Researcher: This site on YdaF, a putative bacterial ribosomal N-acetyltransferase, mixes aromatic and aliphatic side chains with acidic ones across its strands and loops. How does a nanobody cover the greasy parts without leaving charges buried and unpaired?

The target sequence is: MEIDTDIRLNSKRCSLRYIEESDIPYIFSASRYEGFTDGMLWSPPESEMQLVEPFKNNVKAWREGKGYCFTIETIEKADFLGRITIRKTDALGVWDIGFWIHPEHQGNGYMSEAVQLIIEFGFTQLKANAIQACYALWNKASQSVLRNNGFEFVKYLPEGFLKNGKWVEENLVELIAKKWLENTEQVQAMDAKRPHQWCKC

The starting nanobody is: QVQLQESGGGLVQAGGSLRLSCAASGNIFGFNYMGWYRQAPGKEREFVAAIDNEGSTLYADSVKGRFTISRDNAKNTVYLQMNSLKPEDTAVYYCASGRRGYWGQGTQVTVSS

The two are predicted to dock like this:
Amino acid sequence: MEIDTDIRLNSKRCSLRYIEESDIPYIFSASRYEGFTDGMLWSPPESEMQLVEPFKNNVKAWREGKGYCFTIETIEKADFLGRITIRKTDALGVWDIGFWIHPEHQGNGYMSEAVQLIIEFGFTQLKANAIQACYALWNKASQSVLRNNGFEFVKYLPEGFLKNGKWVEENLVELIAKKWLENTEQVQAMDAKRPHQWCKC
Amino acid sequence: QVQLQESGGGLVQAGGSLRLSCAASGNIFGFNYMGWYRQAPGKEREFVAAIDNEGSTLYADSVKGRFTISRDNAKNTVYLQMNSLKPEDTAVYYCASGRRGYWGQGTQVTVSS
């Protein structure tokens, strides 16, 4: 299975594109906000140079078909918004996602758009049977985005990951391909029965 | 498939030492930490020690100063050096990793008085 690096996944306002080294300053900028990585597996780098190896690792993972890291940007001006990644798990046909939005762009609904795009990519192009995500218990924004996209609770992880010598508690949630297809068909049927002016948000 | 294989358990006298090893194989993409847990008969499994990808460690109070966890990233292996062993350290020791709750089969440690 080969995914071309020139792929673009577009929503109304967002585009998911292949990562570039020119993204590094924006990733570093996000990491300067206090507490930004508290719910994430990575720690704030001390310099942009420390982000070069993670960049190369993402390039390698893409080439090997093990993980697909995308930059989230605006469609109109290509402003950097954040990152979203989908990765193979050890379970056959099960993929995992991780995501974040730069603090200066949070609260504008971009993450929900990006999650919808990665879900569709995972089920239609990667042929995933299920997509999973973890979120720290205190991360209500991620919880809401995942719930609103049809992810369902699987289990509580009291020892989700280790951060600065302390456990971060997480929930594991999952979206199964069958459920996503049912939701998609139901939404399409509702849109066909409603004039576009009623479905305008 | 992720597999965790413990080794190094056995019988030792109180005050003695053992070194446990846990080798991980398979798709470990996204692992943040590896750690050790133990379970004595009739008791709940309890945390012993963990080490993350950056070398940060955490120990249960009952083993601080006696046990040391370390990691060999090249071998994808975690070690538990157990010194000054006590009879209450007798348990099956399990290696564990990651958000998926991967567990090894366990290795028996028996400390005789």

Modeller: Every structure and outcome here is computed, with no measured affinity behind it. Numbering runs sequentially along each chain, without an antibody scheme. Changes are always in the binder, and each variant is compared with the parent sequence, the best design up to that point.

Researcher: What does p.Asn32Ser + p.Ile51Val do?

Modeller: It comes out far behind in the prediction. Asn32 in CDR1 rests against target Leu41 and Phe161 and hydrogen-bonds to the Leu162 backbone, while Ile51 in CDR2 only grazes Leu162. Serine may be too short for that bond, but the variant has no reliable pose, and the two changes cannot be separated.

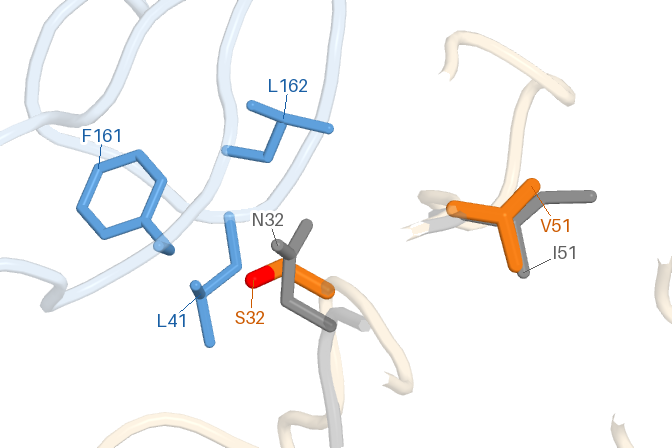
p.Asn32Ser + p.Ile51Val near target Leu41, Phe161 and Leu162, with old side chains gray, new ones orange and target residues blue. In every panel, a dashed line is a polar contact in that particular model; the text counts only contacts that most of the models share.

Researcher: And p.Asn27Glu + p.Glu54Ser + p.Thr57Ser?

Modeller: The calculation disfavors it. Asn27 in CDR1 hydrogen-bonds to the backbone of target Thr89. In CDR2, Glu54 bonds to target Ser43 and Thr57 brushes Gly165. The new placement is uncertain, but both bonds are at risk, and Glu27 could bring negative charge near target Asp90.

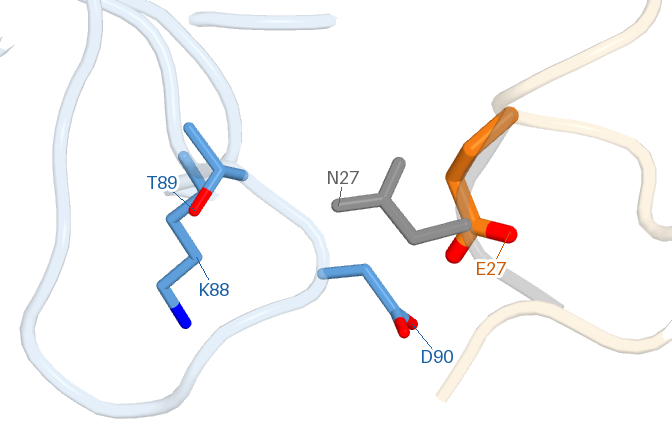
p.Asn27Glu, overlaid on the parent pose, with target Lys88, Thr89 and Asp90.

Researcher: How does p.Phe29Val + p.Arg99Val + p.Arg100Leu fare?

Modeller: It is predicted to bind far more weakly. Phe29 in CDR1 leans on target Arg87. In CDR3, Arg99 lies against target Leu41 and Cys134 and forms a salt bridge with Glu170, while Arg100 pairs with Asp96 and hydrogen-bonds to Gln132. No convincing complex emerges, plausibly because neither valine nor leucine can balance an acidic residue.

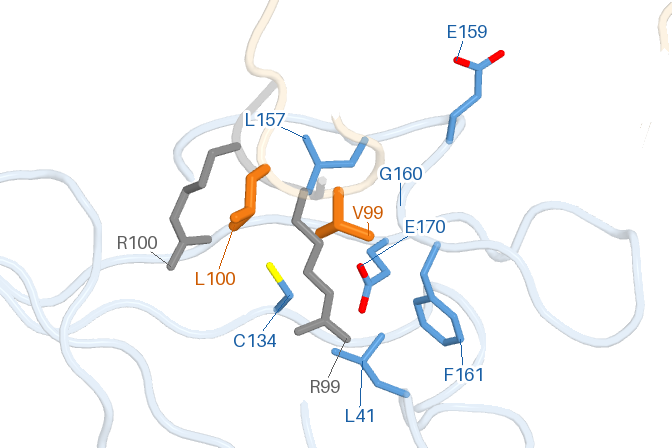
p.Arg99Val + p.Arg100Leu, overlaid on the parent pose, with target Leu41, Cys134, Glu159 and Glu170.

Researcher: What about p.Arg100Leu alone?

Modeller: That is expected to reduce affinity, though less severely. Leucine can replace neither the salt bridge to target Asp96 nor the hydrogen bond to Gln132. With the pose in doubt, I can only infer that these polar contacts matter in this parent sequence.

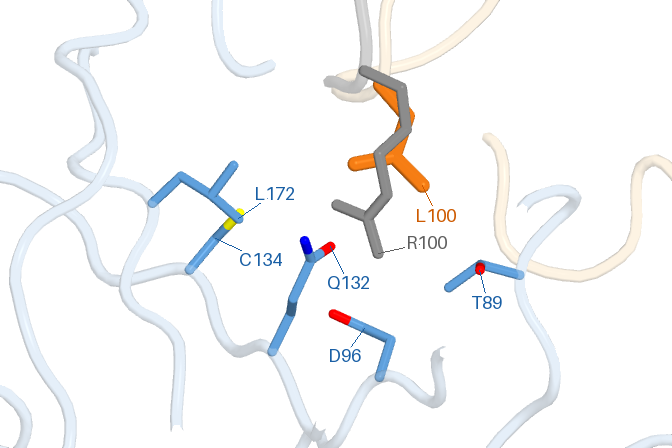
p.Arg100Leu with target Asp96, Gln132 and Cys134.

Researcher: What happens with p.Gly30Phe + p.Ile51Ser + p.Leu58Phe?

Modeller: The prediction puts it far behind. Gly30 in CDR1 and Ile51 make only glancing contact with target Leu41 and Leu162, respectively, whereas Leu58 in CDR2 nestles against Leu162 and Trp167. The added rings might crowd the interface, or serine might weaken the nanobody's own packing. There is no dependable pose to distinguish these possibilities.

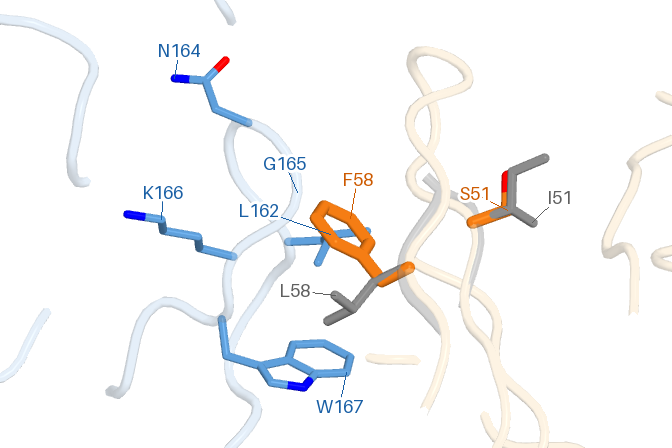
p.Leu58Phe + p.Ile51Ser, overlaid on the parent pose, with target Leu162, Gly165 and Trp167.

Researcher: And p.Tyr102Ser?

Modeller: Weaker binding is predicted. Tyr102, at the end of CDR3, lays its ring against target Asp90. Serine keeps a hydroxyl but has much less reach and surface, which probably costs that contact, although its position is unresolved.

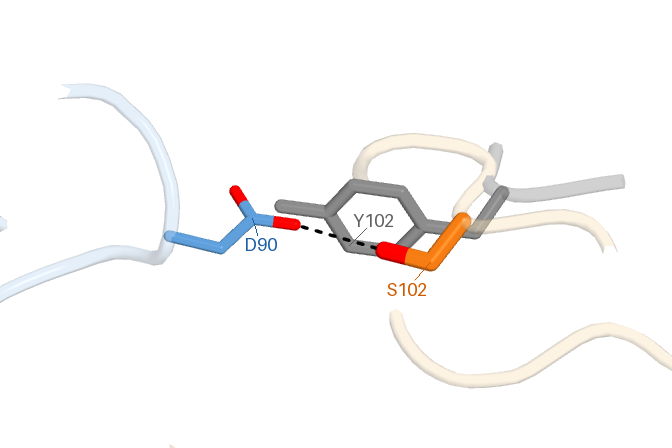
p.Tyr102Ser beside target Asp90.

Researcher: Where does p.Tyr33Ile + p.Arg99Tyr + p.Tyr102Gly land?

Modeller: It is strongly disfavored by the calculation. Tyr33 in CDR1 touches target Phe161 and Trp167 and hydrogen-bonds to the Glu159 backbone. The variant gives up that tyrosine's hydroxyl, the charge facing target Glu170 and the ring against Asp90. It finds no clear placement, and any of these losses could contribute.

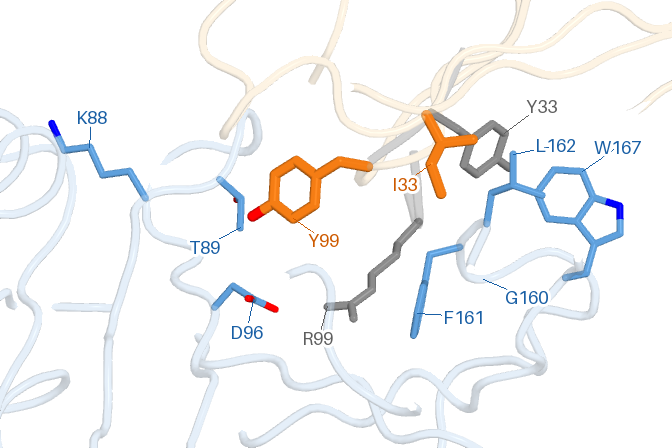
p.Arg99Tyr + p.Tyr33Ile, overlaid on the parent pose, with target Asp96, Phe161, Leu162 and Trp167.

Researcher: What does p.Phe29Val + p.Tyr33Thr + p.Gly101Arg give?

Modeller: It comes out far ahead in the prediction and becomes the parent sequence. Thr33 keeps contact with target Phe161 and Trp167, adds packing against Leu162, and hydrogen-bonds to the backbone of Leu162 instead of Glu159. Val29 gives up the contact with target Arg87. Arg101 in CDR3 bonds to target Gln132, where glycine had no lasting contact.

The neighbors shift too. Binder Arg99 gains a backbone-to-backbone hydrogen bond with target Gly160, Arg100 swaps target Asp96 for Glu159, and Asn32 loses its bond to Leu162. The smaller threonine may let the loops settle closer to the target strand, but no change can be credited individually.

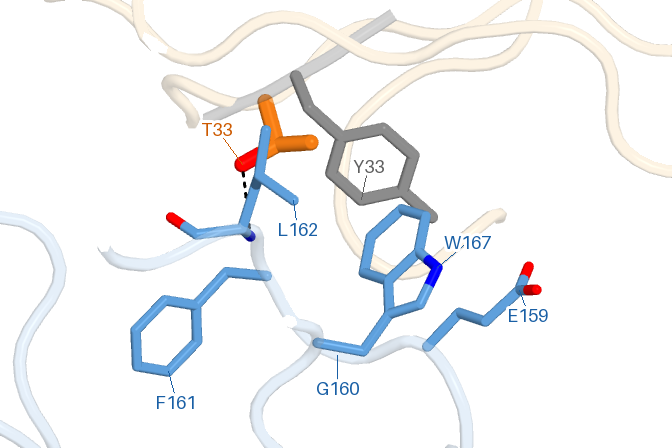
p.Tyr33Thr with target Glu159, Phe161, Leu162 and Trp167.

Researcher: On that parent sequence, what does p.Asp52Phe do?

Modeller: A large drop in affinity is expected. Asp52 in CDR2 now only skims target Leu162, so the contacts explain little, and the variant has no trustworthy pose. A ring may not fit, or aspartate may help shape its own loop.

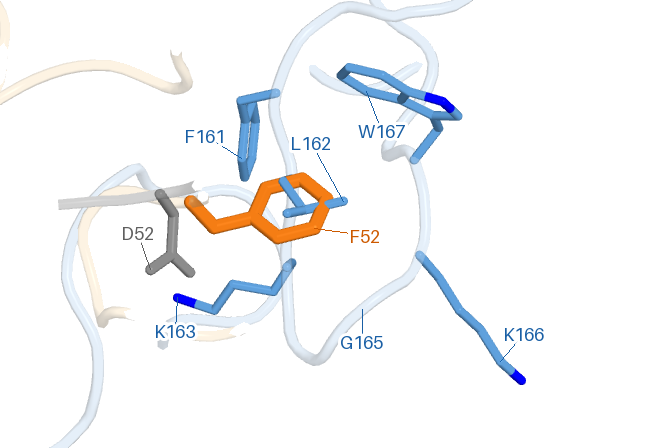
p.Asp52Phe, overlaid on the parent pose, with target Phe161, Leu162 and Lys163.

Researcher: And p.Val29Thr + p.Asp52Lys + p.Tyr102Asp?

Modeller: This variant is predicted to bind much more weakly. Val29 has no persistent target contact and Asp52 very little, but Tyr102 both rests on target Asp90 and hydrogen-bonds to its backbone. Aspartate there could set like charges together, and Lys52 adds length and reverses a charge. Both explanations are tentative, since the complex is poorly defined.

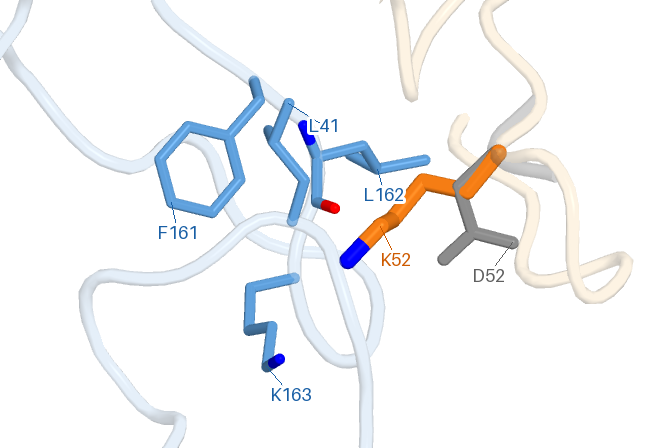
p.Asp52Lys, overlaid on the parent pose, with target Leu41, Leu162 and Lys163.

Researcher: How about p.Arg99Met?

Modeller: The calculation disfavors it heavily. Arg99 now runs along target Cys134, Leu157 and Gly160, bonds to the Gly160 backbone and pairs with Glu170. Methionine offers a long, flexible chain but no charge. The pose becomes unreliable with this one change, which suggests that packing cannot substitute for the salt bridge.

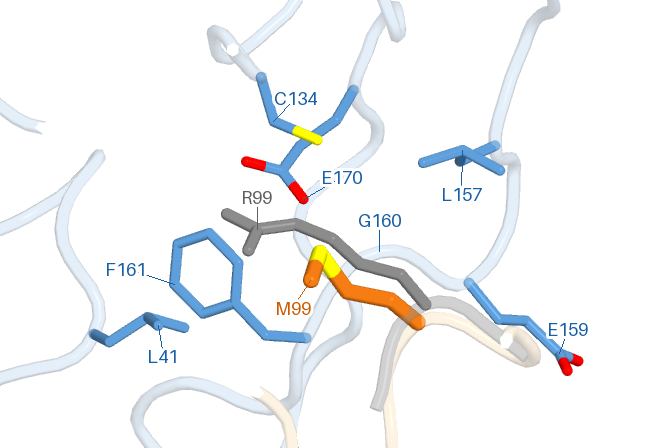
p.Arg99Met with target Cys134, Leu157, Gly160 and Glu170.

Researcher: What comes of p.Asp52Lys + p.Thr57Val + p.Leu58Tyr?

Modeller: It falls far behind in the prediction. Asp52 and Thr57 lightly touch target Leu162, Thr57 also brushes Gly165, and Leu58 sits against Leu162 and Trp167. No firm placement is found. As in earlier variants, a bigger residue at 52 or a ring at 58 may fit badly, though the ring is never seen in isolation.

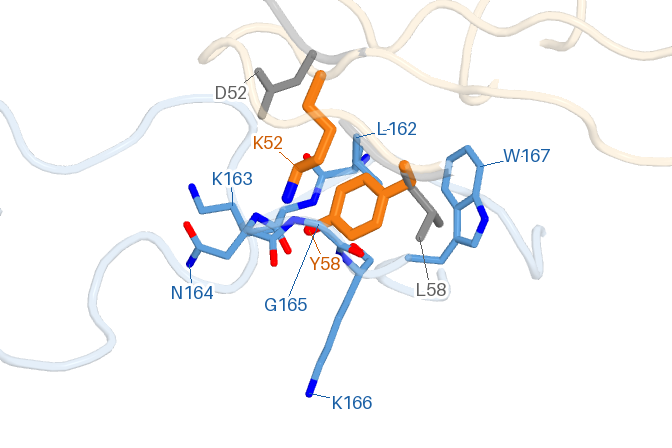
p.Leu58Tyr + p.Asp52Lys, overlaid on the parent pose, with target Leu162, Lys163 and Trp167.

Researcher: And p.Ser56Leu?

Modeller: Much weaker binding is predicted. Ser56 in CDR2 hydrogen-bonds to the backbone of target Gly165. Leucine's side chain cannot do that and probably crowds this target loop, although the model cannot place the variant with confidence.

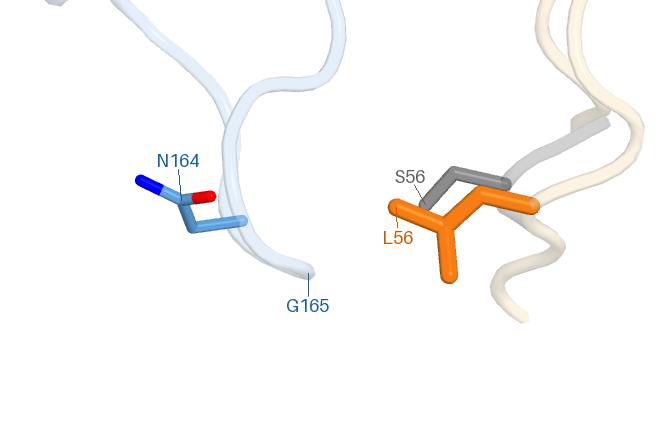
p.Ser56Leu beside target Asn164 and Gly165.

Researcher: What is the outcome for p.Asn32Gln + p.Arg100Gly?

Modeller: It is expected to enhance affinity, and both changes pass into the parent sequence. Asn32 had been hydrogen-bonding to the backbone of target Leu41. Gln32, one methylene longer, lies against Leu41 and Phe161 and restores the bond to the Leu162 backbone. Gly100 gives up the packing and salt bridge with target Glu159. Meanwhile, binder Arg99 regains contact with Leu41, and framework Val2 stops packing against target Asp90.

Glutamine's reach may outweigh the lost charge pair, or glycine may let CDR3 relax. The earlier p.Arg100Leu result involved another replacement and a parent in which Arg100 paired with Asp96, so it need not carry over.

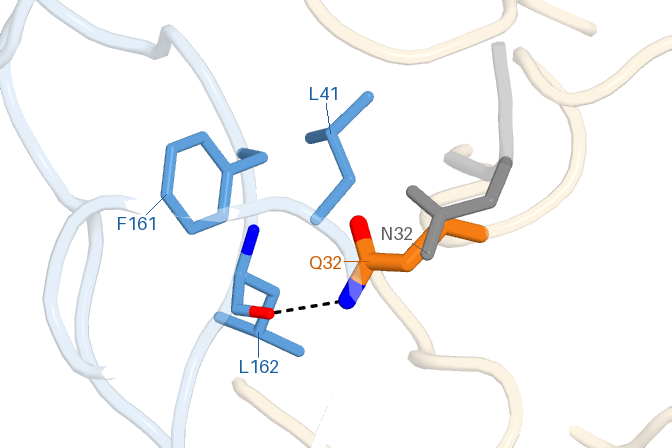
p.Asn32Gln with target Leu41, Phe161 and Leu162.

Researcher: What does p.Gly98Thr do?

Modeller: It is favored by the calculation and joins the parent sequence. Gly98 in CDR3 scarcely reached target Gly160, whereas Thr98 presses against Leu41. The gain belongs to this change alone, probably because a small branched side chain fills space beside the leucine. It may also stiffen the loop.

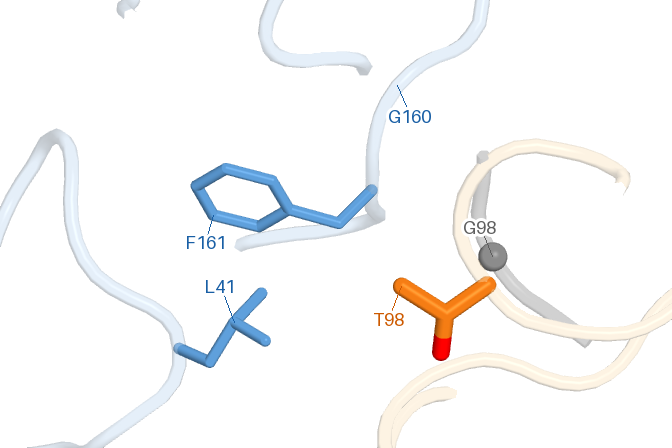
p.Gly98Thr with target Leu41, Gly160 and Phe161.

Researcher: And p.Ser56Leu + p.Arg99Glu?

Modeller: The prediction leaves it far behind. Ser56 now rests against target Asn164, and Arg99 spans Leu41, Cys134, Leu157 and Gly160 while pairing with Glu170. Glutamate would turn that attraction into repulsion, and Leu56 was already disfavored alone. No credible pose remains to show how much each costs.

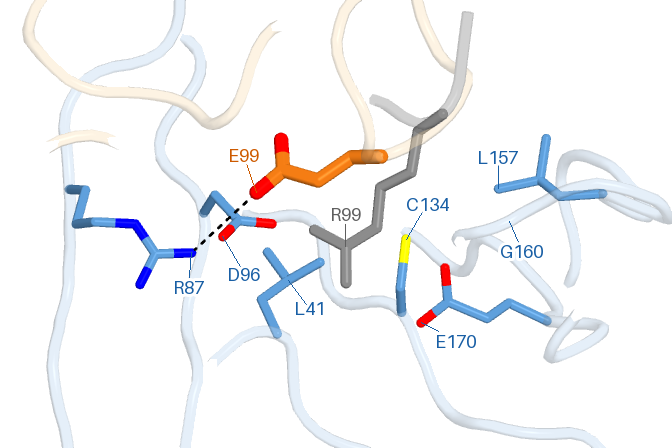
p.Arg99Glu with target Leu41, Cys134, Leu157 and Glu170.

Researcher: Which design is best overall?

Modeller: It is the one carrying p.Phe29Val + p.Asn32Gln + p.Tyr33Thr + p.Gly98Thr + p.Arg100Gly + p.Gly101Arg. It is predicted to bind far more tightly than the starting nanobody, with a confidently modelled interface.

Its sequence is: QVQLQESGGGLVQAGGSLRLSCAASGNIVGFQTMGWYRQAPGKEREFVAAIDNEGSTLYADSVKGRFTISRDNAKNTVYLQMNSLKPEDTAVYYCASTRGRYWGQGTQVTVSS

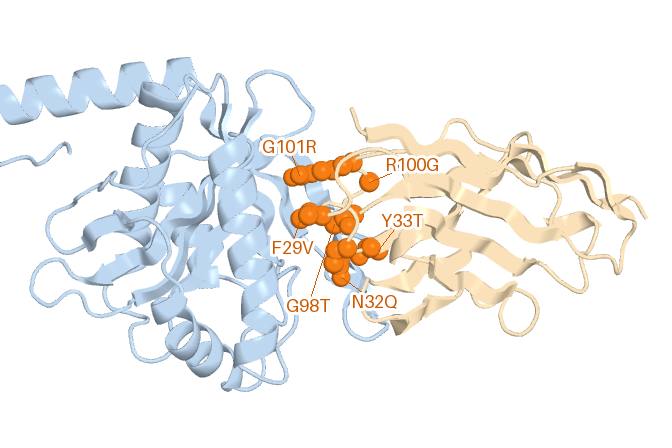
The final complex, with the target pale blue, the binder pale orange and side chains that differ from the start as orange spheres.

Researcher: So what does this target want from a binder?

Modeller: The predictions favor covering target Leu41, Phe161, Leu162 and Trp167 while hydrogen-bonding to the neighboring backbone. Binder Gln32 and Thr33 do both, and the small, branched Thr98 adds packing on Leu41. Leu58, Ala50 and framework Phe47 cover target Trp167, and framework Tyr37 bonds to Glu159.

They also favor arginine at binder position 99, combining a long stem for packing with a positive tip for target Glu170. At the edges, they prefer tyrosine at 102 against target Asp90 and a small polar residue at 56. Val29, Gly100 and Arg101 make no steady contact in the final model, so their individual value is uncertain.

The changes to avoid, by these calculations, are removing the positive charge at 99, putting bulky side chains at 52 or 56, and trimming the ring at 102. Aromatic residues at 58 are also suspect, though that evidence comes only from combined changes.